# Varying a minibinder against RimM

A phenylalanine stands out from a strand of the ribosome maturation factor RimM from Desulfuromonadales, at a site that mixes hydrophobic side chains, charged residues and proline-containing loops. Here a 69-residue helical minibinder is varied against that surface. All structures and outcomes are computed predictions, with no experiment behind them.

Target: MNRSGSSLFKVGVVTGTHGLRGDLKVRTLTSGSDSLCHARFVELRPAEGGSTQRFTPARATPHKNVMLLRLQGREDINVVQEWIGAEVWMDRADLPELDEDESYWFELEGLRVIDATLGEIGVLEEMFTTPAHDIYVVRGPFGEVLVPAVEEFIKAVDFDQALLRVDLPQGLVNLEERRDPA

Starting binder: GFRISEELYDEIREMAGSEEKFQQILYAYFVGVIYPMSEEEFREWLEEFRDFFEKNPELREQLIEFKER

Co-folded model of the target and the binder:
């Protein structure tokens, strides 16, 4: 029996269409991601009010900073335009295995972030990819903290306890912004 | 030496969605880059990117303050 938890994760968002044959432009959550190239199926989930539908990709091709996604049996731009704004989800089982010291974003999102000196600094809510390193967005009692995901700062991931342990230098956390619970 | 390309700059600006967020992201990005640098390497790096930092003097000062801690 499947649990209420799904093996699907959000890959990105449909931002537009490309060409007259119905390619969807998908902005992936991590820049440069080719995750969609591995998907045996995708689910499109409308932002408001619509029904989630499952499709088979006919092709997924990188194009600058987006992926172009063509859906099997959906070759008309007028049909695919209704999906602009929809979230794109795929099965995490379709992803290649990563090295032991690497993780996919869906594994990291929501972890509680514990600094070696400051203690709990928040929850890992977003990530930006850059050519040098990722930047984690952590929100909590010190407001928004942007953490370079480099070996010097990221010390351990404990998935069983849902914790990310960090050791941040002075200057990354605004200590004057600490907020007590009301 | 690390290089700041127009493509990197544009990608960060696109991800940010606002000028304020863009500056915060740039700061965090560069902290990750300069943290392992020696003082001498950091000074050379600042000079290598003089034109960029002349256009971004507040960021330059923030990074200098970070390295001096």
């Amino acid at each position: 029996m499947n649990r209420s938890g799904s093996s699907l994760f959000k890959v990105g968002v449909v931002t537009g269409t490309h060409g007259l044959r119905g390619d969807l432009k998908v902005r992936t959550l991590t820049s440069g991601s080719d995750s969609l190239c591995h998907a045996r199926f995708v689910e499109l989930r409308p932002a408001e009010g619509g029904s989630t539908q499952r499709f088979t990709p006919a092709r997924a091709t990188p194009h600058k900073n987006v992926m172009l996604l063509r859906l099997q049996g959906r070759e008309d731009i007028n049909v695919v335009q209704e999906w602009i704004g929809a979230e794109v989800w795929m099965d995490r089982a379709d992803l290649p295995e990563l090295d032991e010291d690497e993780s996919y974003w869906f594994e990291l999102e929501g972890l509680r972030v514990i600094d070696a000196t400051l203690g709990e600094i928040g929850v890992l809510e977003e990530m930006f990819t850059t050519p040098a390193h990722d930047i984690y967005v952590v929100r909590g009692p010190f407001g928004e903290v942007l953490v370079p995901a480099v070996e010097e700062f990221i010390k351990a991931v404990d998935f069983d306890q849902a914790l990310l342990r960090v050791d941040l230098p002075q200057g990354l956390v605004n200590l004057e912004e600490r907020r007590d619970p009301a | 030496g690390f290089r700041i390309s127009e493509e990197l700059y544009d990608e960060i600006r696109e991800m940010a969605g606002s000028e304020e967020k863009f500056q915060q992201i740039l700061y965090a990005y560069f902290v990750g880059v300069i943290y392992p640098m020696s003082e001498e390497e950091f000074r050379e790096w600042l000079e290598e990117f003089r034109d960029f930092f002349e256009k971004n003097p507040e960021l330059r000062e923030q990074l200098i303050e970070f390295k001096e801690r």

The binder's helix 2 supplies most of the contacts, flanked by helices 1 and 4. Residues numbered above 100 are the target's, and the rest are the binder's unless stated otherwise.

## 1. A28→W/Y35→H

In helix 2, A28 rests on L146, and Y35 lies against E152, F153 and P169. Predicted binding shows a large loss relative to the start, which stays in place.

The variant has no reliable pose, so its contacts cannot be read. Tryptophan may be too big for the alanine's space, but histidine could also be responsible.

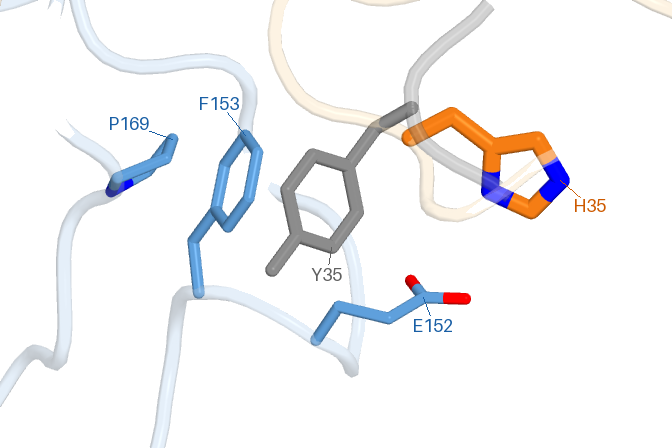
Y35→H overlaid on the earlier pose, with the old side chain gray, the new one orange and target E152, F153 and P169 blue. Only one of the repeated predictions is pictured each time, with dashes for its possible hydrogen bonds; the text follows the consensus of the predictions, so the two can differ.

## 2. L8→D/Q24→R

L8 in helix 1 touches P131, while Q24 in helix 2 only grazes E144 and L146. Here is the call: predicted binding is up, and both replacements carry forward.

D8 keeps P131 and hydrogen-bonds to the target's N65. R24 forms a salt bridge with E144, hydrogen-bonds to its backbone and leans on L146. A long, positive side chain plausibly suits this acidic spot, though either replacement could contribute.

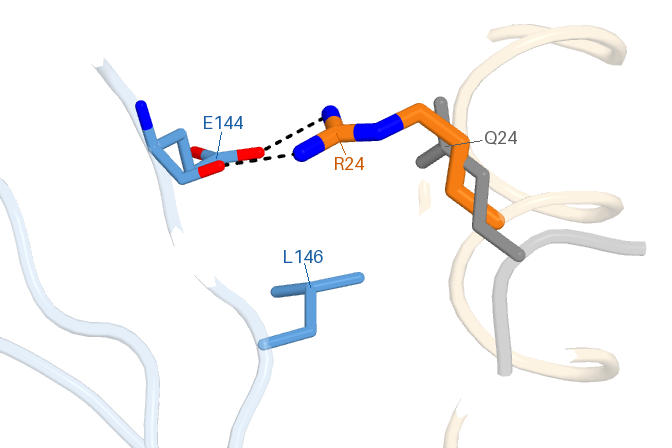
Q24→R beside target E144 and L146.

## 3. D8→F/K21→R/V31→A

D8 contacts the target's N65 and P131. In helix 2, K21 lies on F128 and pairs with E144 near the like-charged R139, while V31 touches F153 and L172. Relative to design 2, this is a better predicted binder, and it becomes the best design so far.

F8 covers T130 and P131, R21 adds a salt bridge to E126, and A31 scarcely reaches L172. Arginine's broad charged group may suit the neighboring glutamates, but its effect is not isolated.

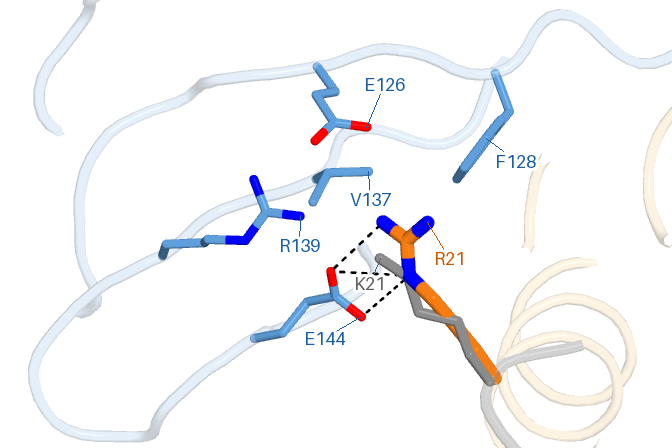
K21→R among target E126, F128, R139 and E144.

## 4. R21→Q/Y35→T

R21 bridges E126 and E144 and rests on F128; Y35 meets E152, F153 and P169. The computed result is a large loss in binding against design 3.

Q21 has only a hydrogen bond to E144, and T35 reaches only E152. Losing the charge pairing, the aromatic coverage or both probably explains the drop.

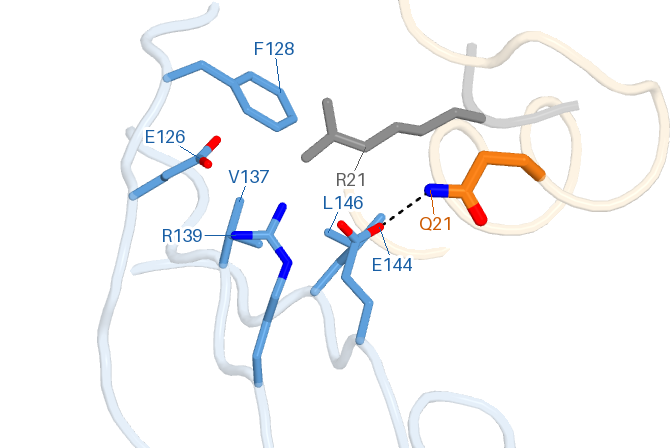
R21→Q near target E126, F128 and E144.

## 5. F8→Y/R21→Y/G32→K

F8 covers T130 and P131, and R21 pairs with the glutamates. G32 in helix 2 sits just within reach of H133, P148, V150 and F153. The call is that predicted binding is far down from design 3.

No dependable pose emerges. Lysine may not fit where glycine lets the helix approach closely, and tyrosine cannot replace R21's charge, but the cause is unresolved.

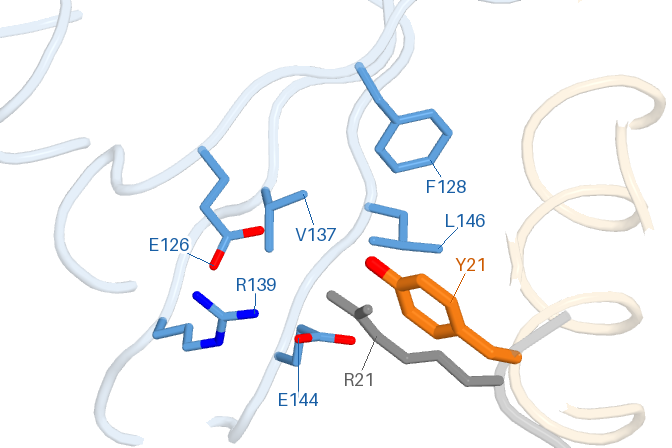
R21→Y with target E126, F128, R139 and E144.

## 6. F8→T/R21→N

Shorter polar residues replace F8, on T130 and P131, and R21, on E126, F128 and E144. Relative to design 3, the pair makes a poorer predicted binder.

T8 retains only P131, and N21 hardly reaches E144. Asparagine lacks arginine's length and charge, which likely accounts for some of the loss.

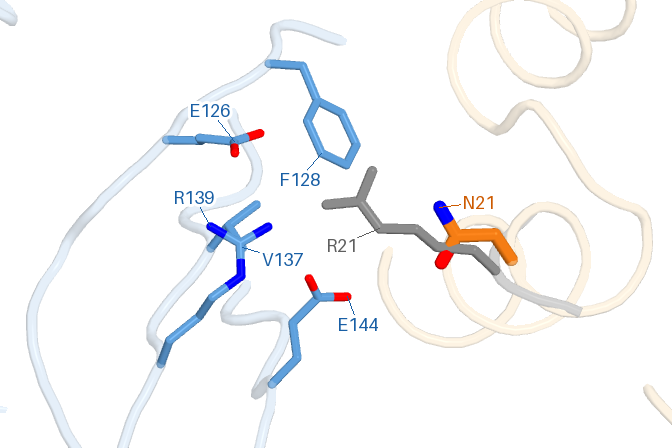
R21→N facing target E126, F128 and E144.

## 7. Y29→M

Y29 in helix 2 lies on T130 and A132, with a backbone hydrogen bond to H133. Modelled binding shows a gain over design 3, making this the best design so far.

M29 keeps T130 and the hydrogen bond but gives up A132, while R21 loses E126 and F128. These contacts do not explain the gain. Perhaps a flexible side chain fits here more comfortably than a rigid ring.

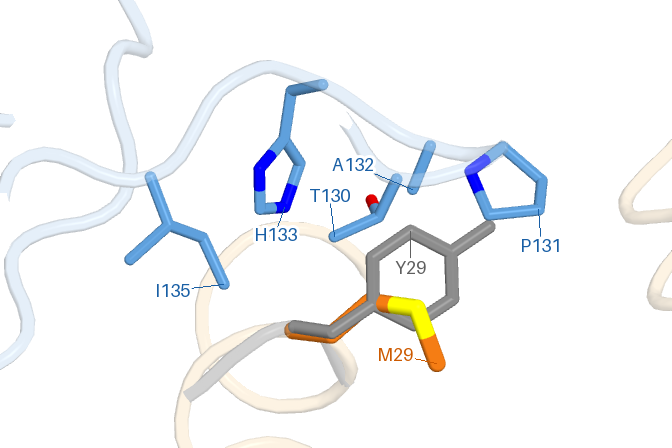
Y29→M alongside target T130, A132 and H133.

## 8. M15→L/A31→V/F66→L

M15 in helix 1 touches F128, A31 skims F153 and L172, and F66 in helix 4 covers P169 and L172. Here predicted binding is flat, so design 7 stays.

L15 keeps F128, V31 fills in against F153 and L172, and L66 holds only P169. Y27 loses its hydrogen bond to G171. These hydrophobic swaps may each be harmless, or their effects may cancel.

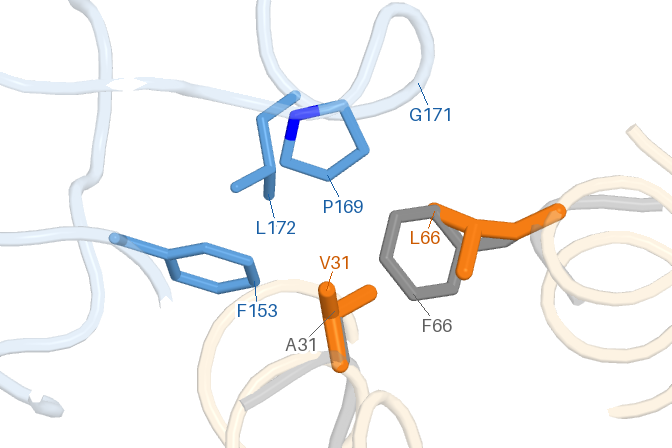
F66→L and A31→V near target F153, P169 and L172, with the old binder overlaid on the new pose.

## 9. R24→K/Y27→F/M29→L

R24 pairs with E144, Y27 in helix 2 rests on G171 and hydrogen-bonds to its backbone, and M29 contacts T130 and H133. Relative to design 7, the predicted binder is about equivalent, and nothing carries forward.

K24 keeps the salt bridge, F27 settles on L172, and L29 reproduces methionine's contacts. Each replacement preserves the side chain's general character, which suggests that this matters more than details such as the tyrosine hydroxyl.

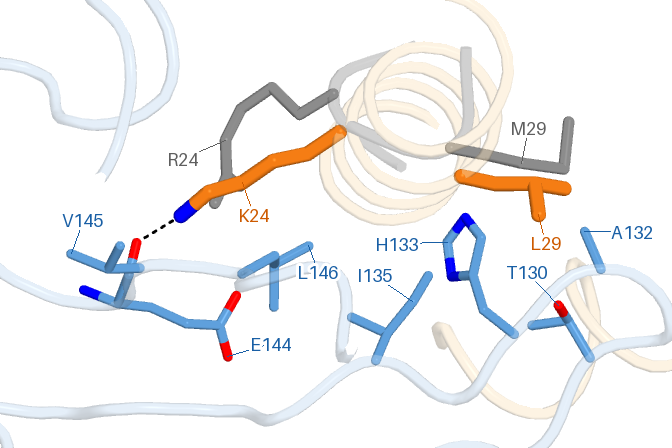
M29→L and R24→K with target T130, H133, E144 and L146.

## 10. F8→I/R21→K/A28→L

F8 lies on T130 and P131, R21 pairs with E144, and A28 faces L146. The result is a large predicted loss in binding against design 7.

I8 keeps only P131 and K21 barely reaches E144, while L28 touches L146, P148 and L172. Lysine at 21 makes its salt bridge in the starting binder, so the bulkier leucine may be pushing the helix out of position. Extra contacts need not mean a better fit.

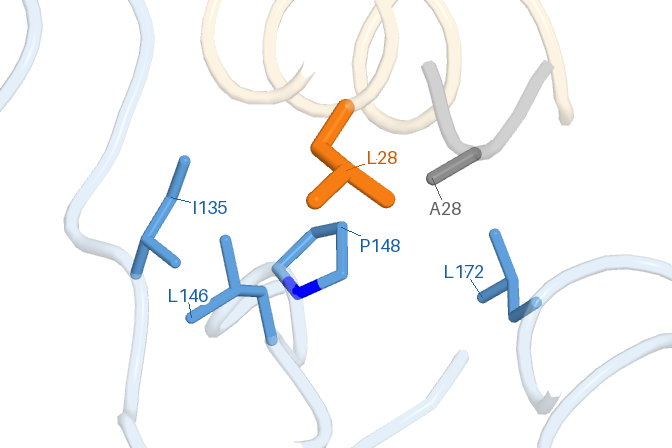
A28→L among target I135, L146, P148 and L172.

## 11. I25→F

I25 in helix 2 sits against F128 and L146. The call for this replacement is that computed binding is flat, leaving design 7 in place.

F25 keeps both contacts and extends to I135 and V137. This hydrophobic patch apparently has room for a ring without rewarding it.

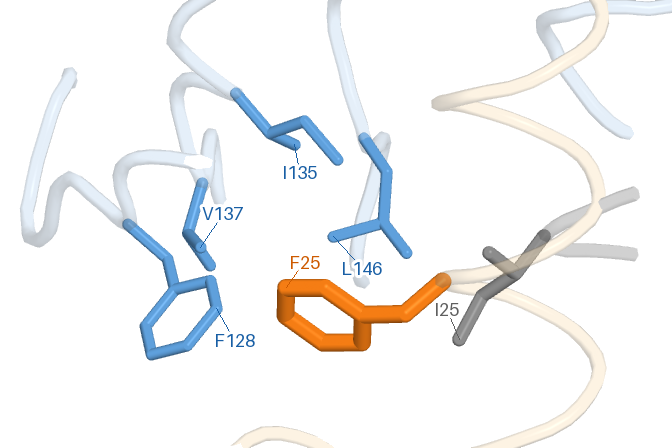
I25→F against target F128, I135, V137 and L146.

## 12. I25→V/F49→N/Q62→K

I25 contacts F128 and L146, whereas F49 in helix 3 and Q62 in helix 4 have no consistent target partner. Relative to design 7, the variant is expected to bind about equally, and it is not kept.

V25 still reaches both partners, and N49 and K62 remain off the interface. A smaller hydrophobic residue seems sufficient at 25.

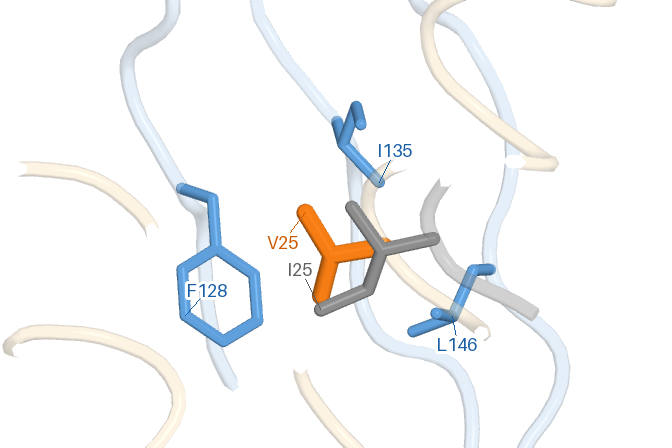
I25→V beside target F128, I135 and L146.

## 13. M15→N/M29→L/R69→M

M15 touches F128, M29 meets T130 and H133, and the terminal R69 rests on Q170. Predicted binding is roughly at parity with design 7, which stays.

N15 only brushes the target's R27 and F128, L29 preserves the old contacts, and M69 touches Q170 and G171. The packing at 15 looks dispensable, although R21 returns to F128 and may compensate.

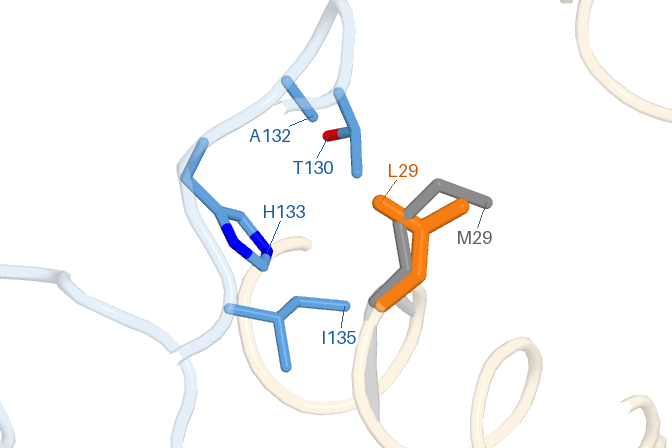
M29→L near target T130, A132 and H133, with the old binder overlaid on the new pose.

## 14. F8→D

F8 spreads across T130 and P131. Here the call is flat predicted binding, and design 7 is retained.

D8 touches only P131, while R21 regains its salt bridge to E126. Tolerance of such different chemistry suggests that position 8 contributes little to the gain in design 3, and points toward position 21 for the loss in design 6.

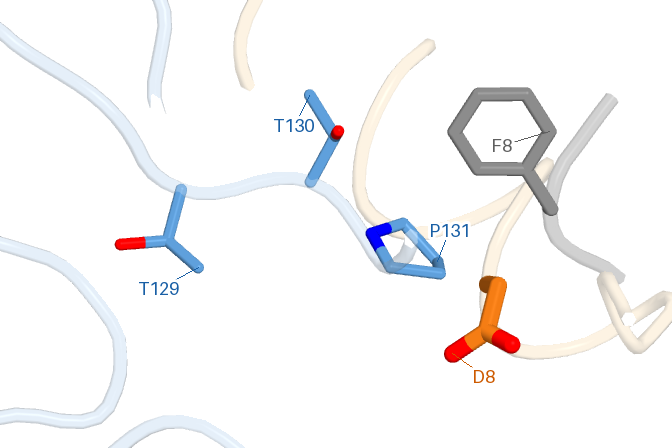
F8→D next to target T129, T130 and P131.

## 15. Y27→N

Y27 lies against G171 and hydrogen-bonds to its backbone. Relative to design 7, asparagine makes a poorer predicted binder.

N27 has only a glancing contact with G171. Since phenylalanine is tolerated in design 9, the likely cost is the ring's reach and packing, more than the hydrogen bond.

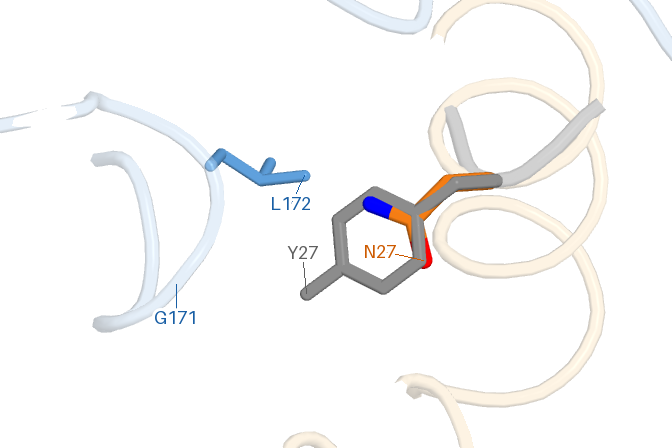
Y27→N by target G171 and L172.

## 16. Y35→W/P36→Y/F66→M

Y35 covers E152, F153 and P169, the loop residue P36 touches E152, and F66 meets P169 and L172. Modelled binding shows a loss against design 7.

W35 keeps the same partners and Y36 adds a hydrogen bond to E152, but M66 loses L172 and Y27 loses its bond to G171. Those same losses are tolerated in design 8, so added bulk or removal of proline's backbone constraint may matter more.

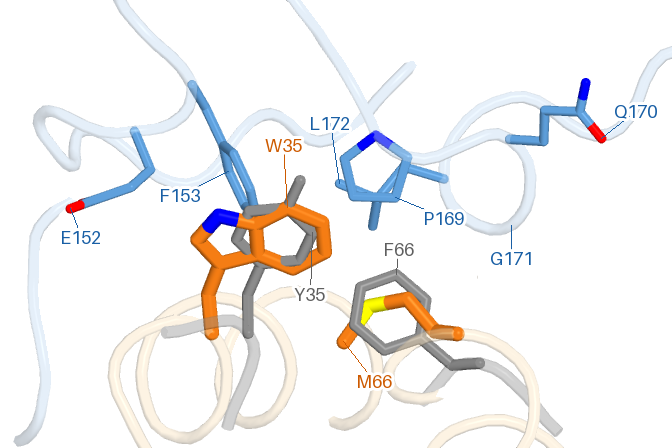
Y35→W and F66→M around target E152, F153, P169 and L172.

## 17. R24→W/Y27→T/V33→R

R24 pairs with E144, Y27 holds G171, and V33 in helix 2 lightly touches A132 and H133. The call is that predicted binding is far down from design 7.

W24 gives up E144 for L172 and N174, T27 merely grazes L172, and R33 finds no lasting partner. Removing both a salt bridge and the ring at 27 is a plausible cause, though the blame cannot be divided.

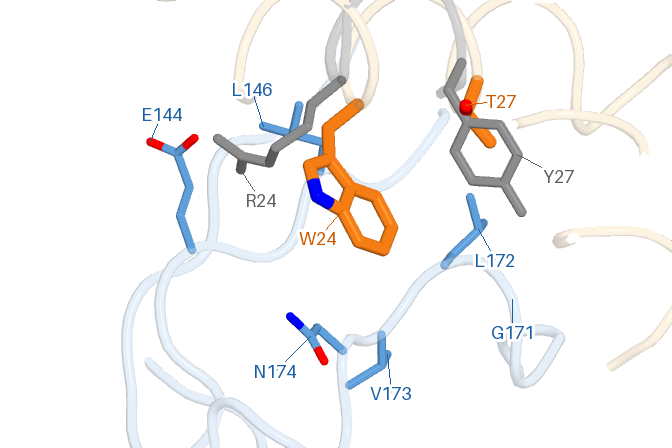
R24→W and Y27→T with target E144, G171, L172 and N174.

## What RimM wants from a binder

The best overall is design 7, predicted to bind far better than the start. It carries L8→F/K21→R/Q24→R/Y29→M/V31→A.

Final binder: GFRISEEFYDEIREMAGSEERFQRILYAMFAGVIYPMSEEEFREWLEEFRDFFEKNPELREQLIEFKER

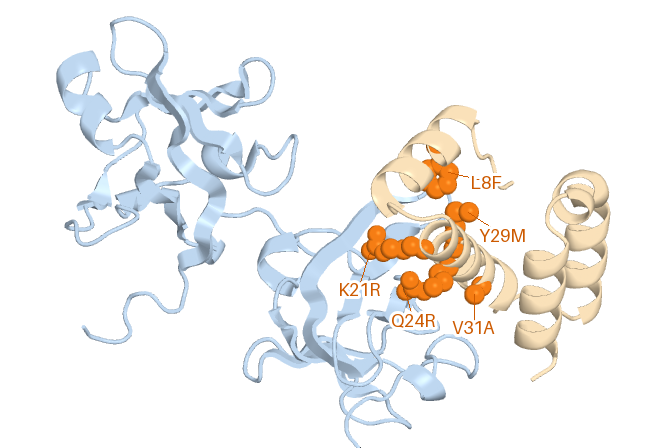
The final complex, with the target pale blue, the binder pale orange and side chains that differ from the start as orange spheres.

The predictions favor an interface carried by helix 2. Positions 21 and 24 suit long, positive side chains that reach the target's E144, with arginine at 21 and either arginine or lysine at 24. Position 25 accepts hydrophobic residues from valine to phenylalanine against F128 and L146.

The models also favor an aromatic ring at 27 beside G171 and L172, alanine at 28, and methionine over tyrosine at 29, where leucine appears acceptable too. Y35 is worth retaining against E152, F153 and P169, while positions 8, 15, 31 and 69 look more forgiving.

Predicted binding falls when asparagine replaces the ring at 27. It also falls in designs with neutral residues at 21 or 24, bulk at 28 or 32, or replacements at 35 and 36, although those warnings all come from combined changes and are less certain individually.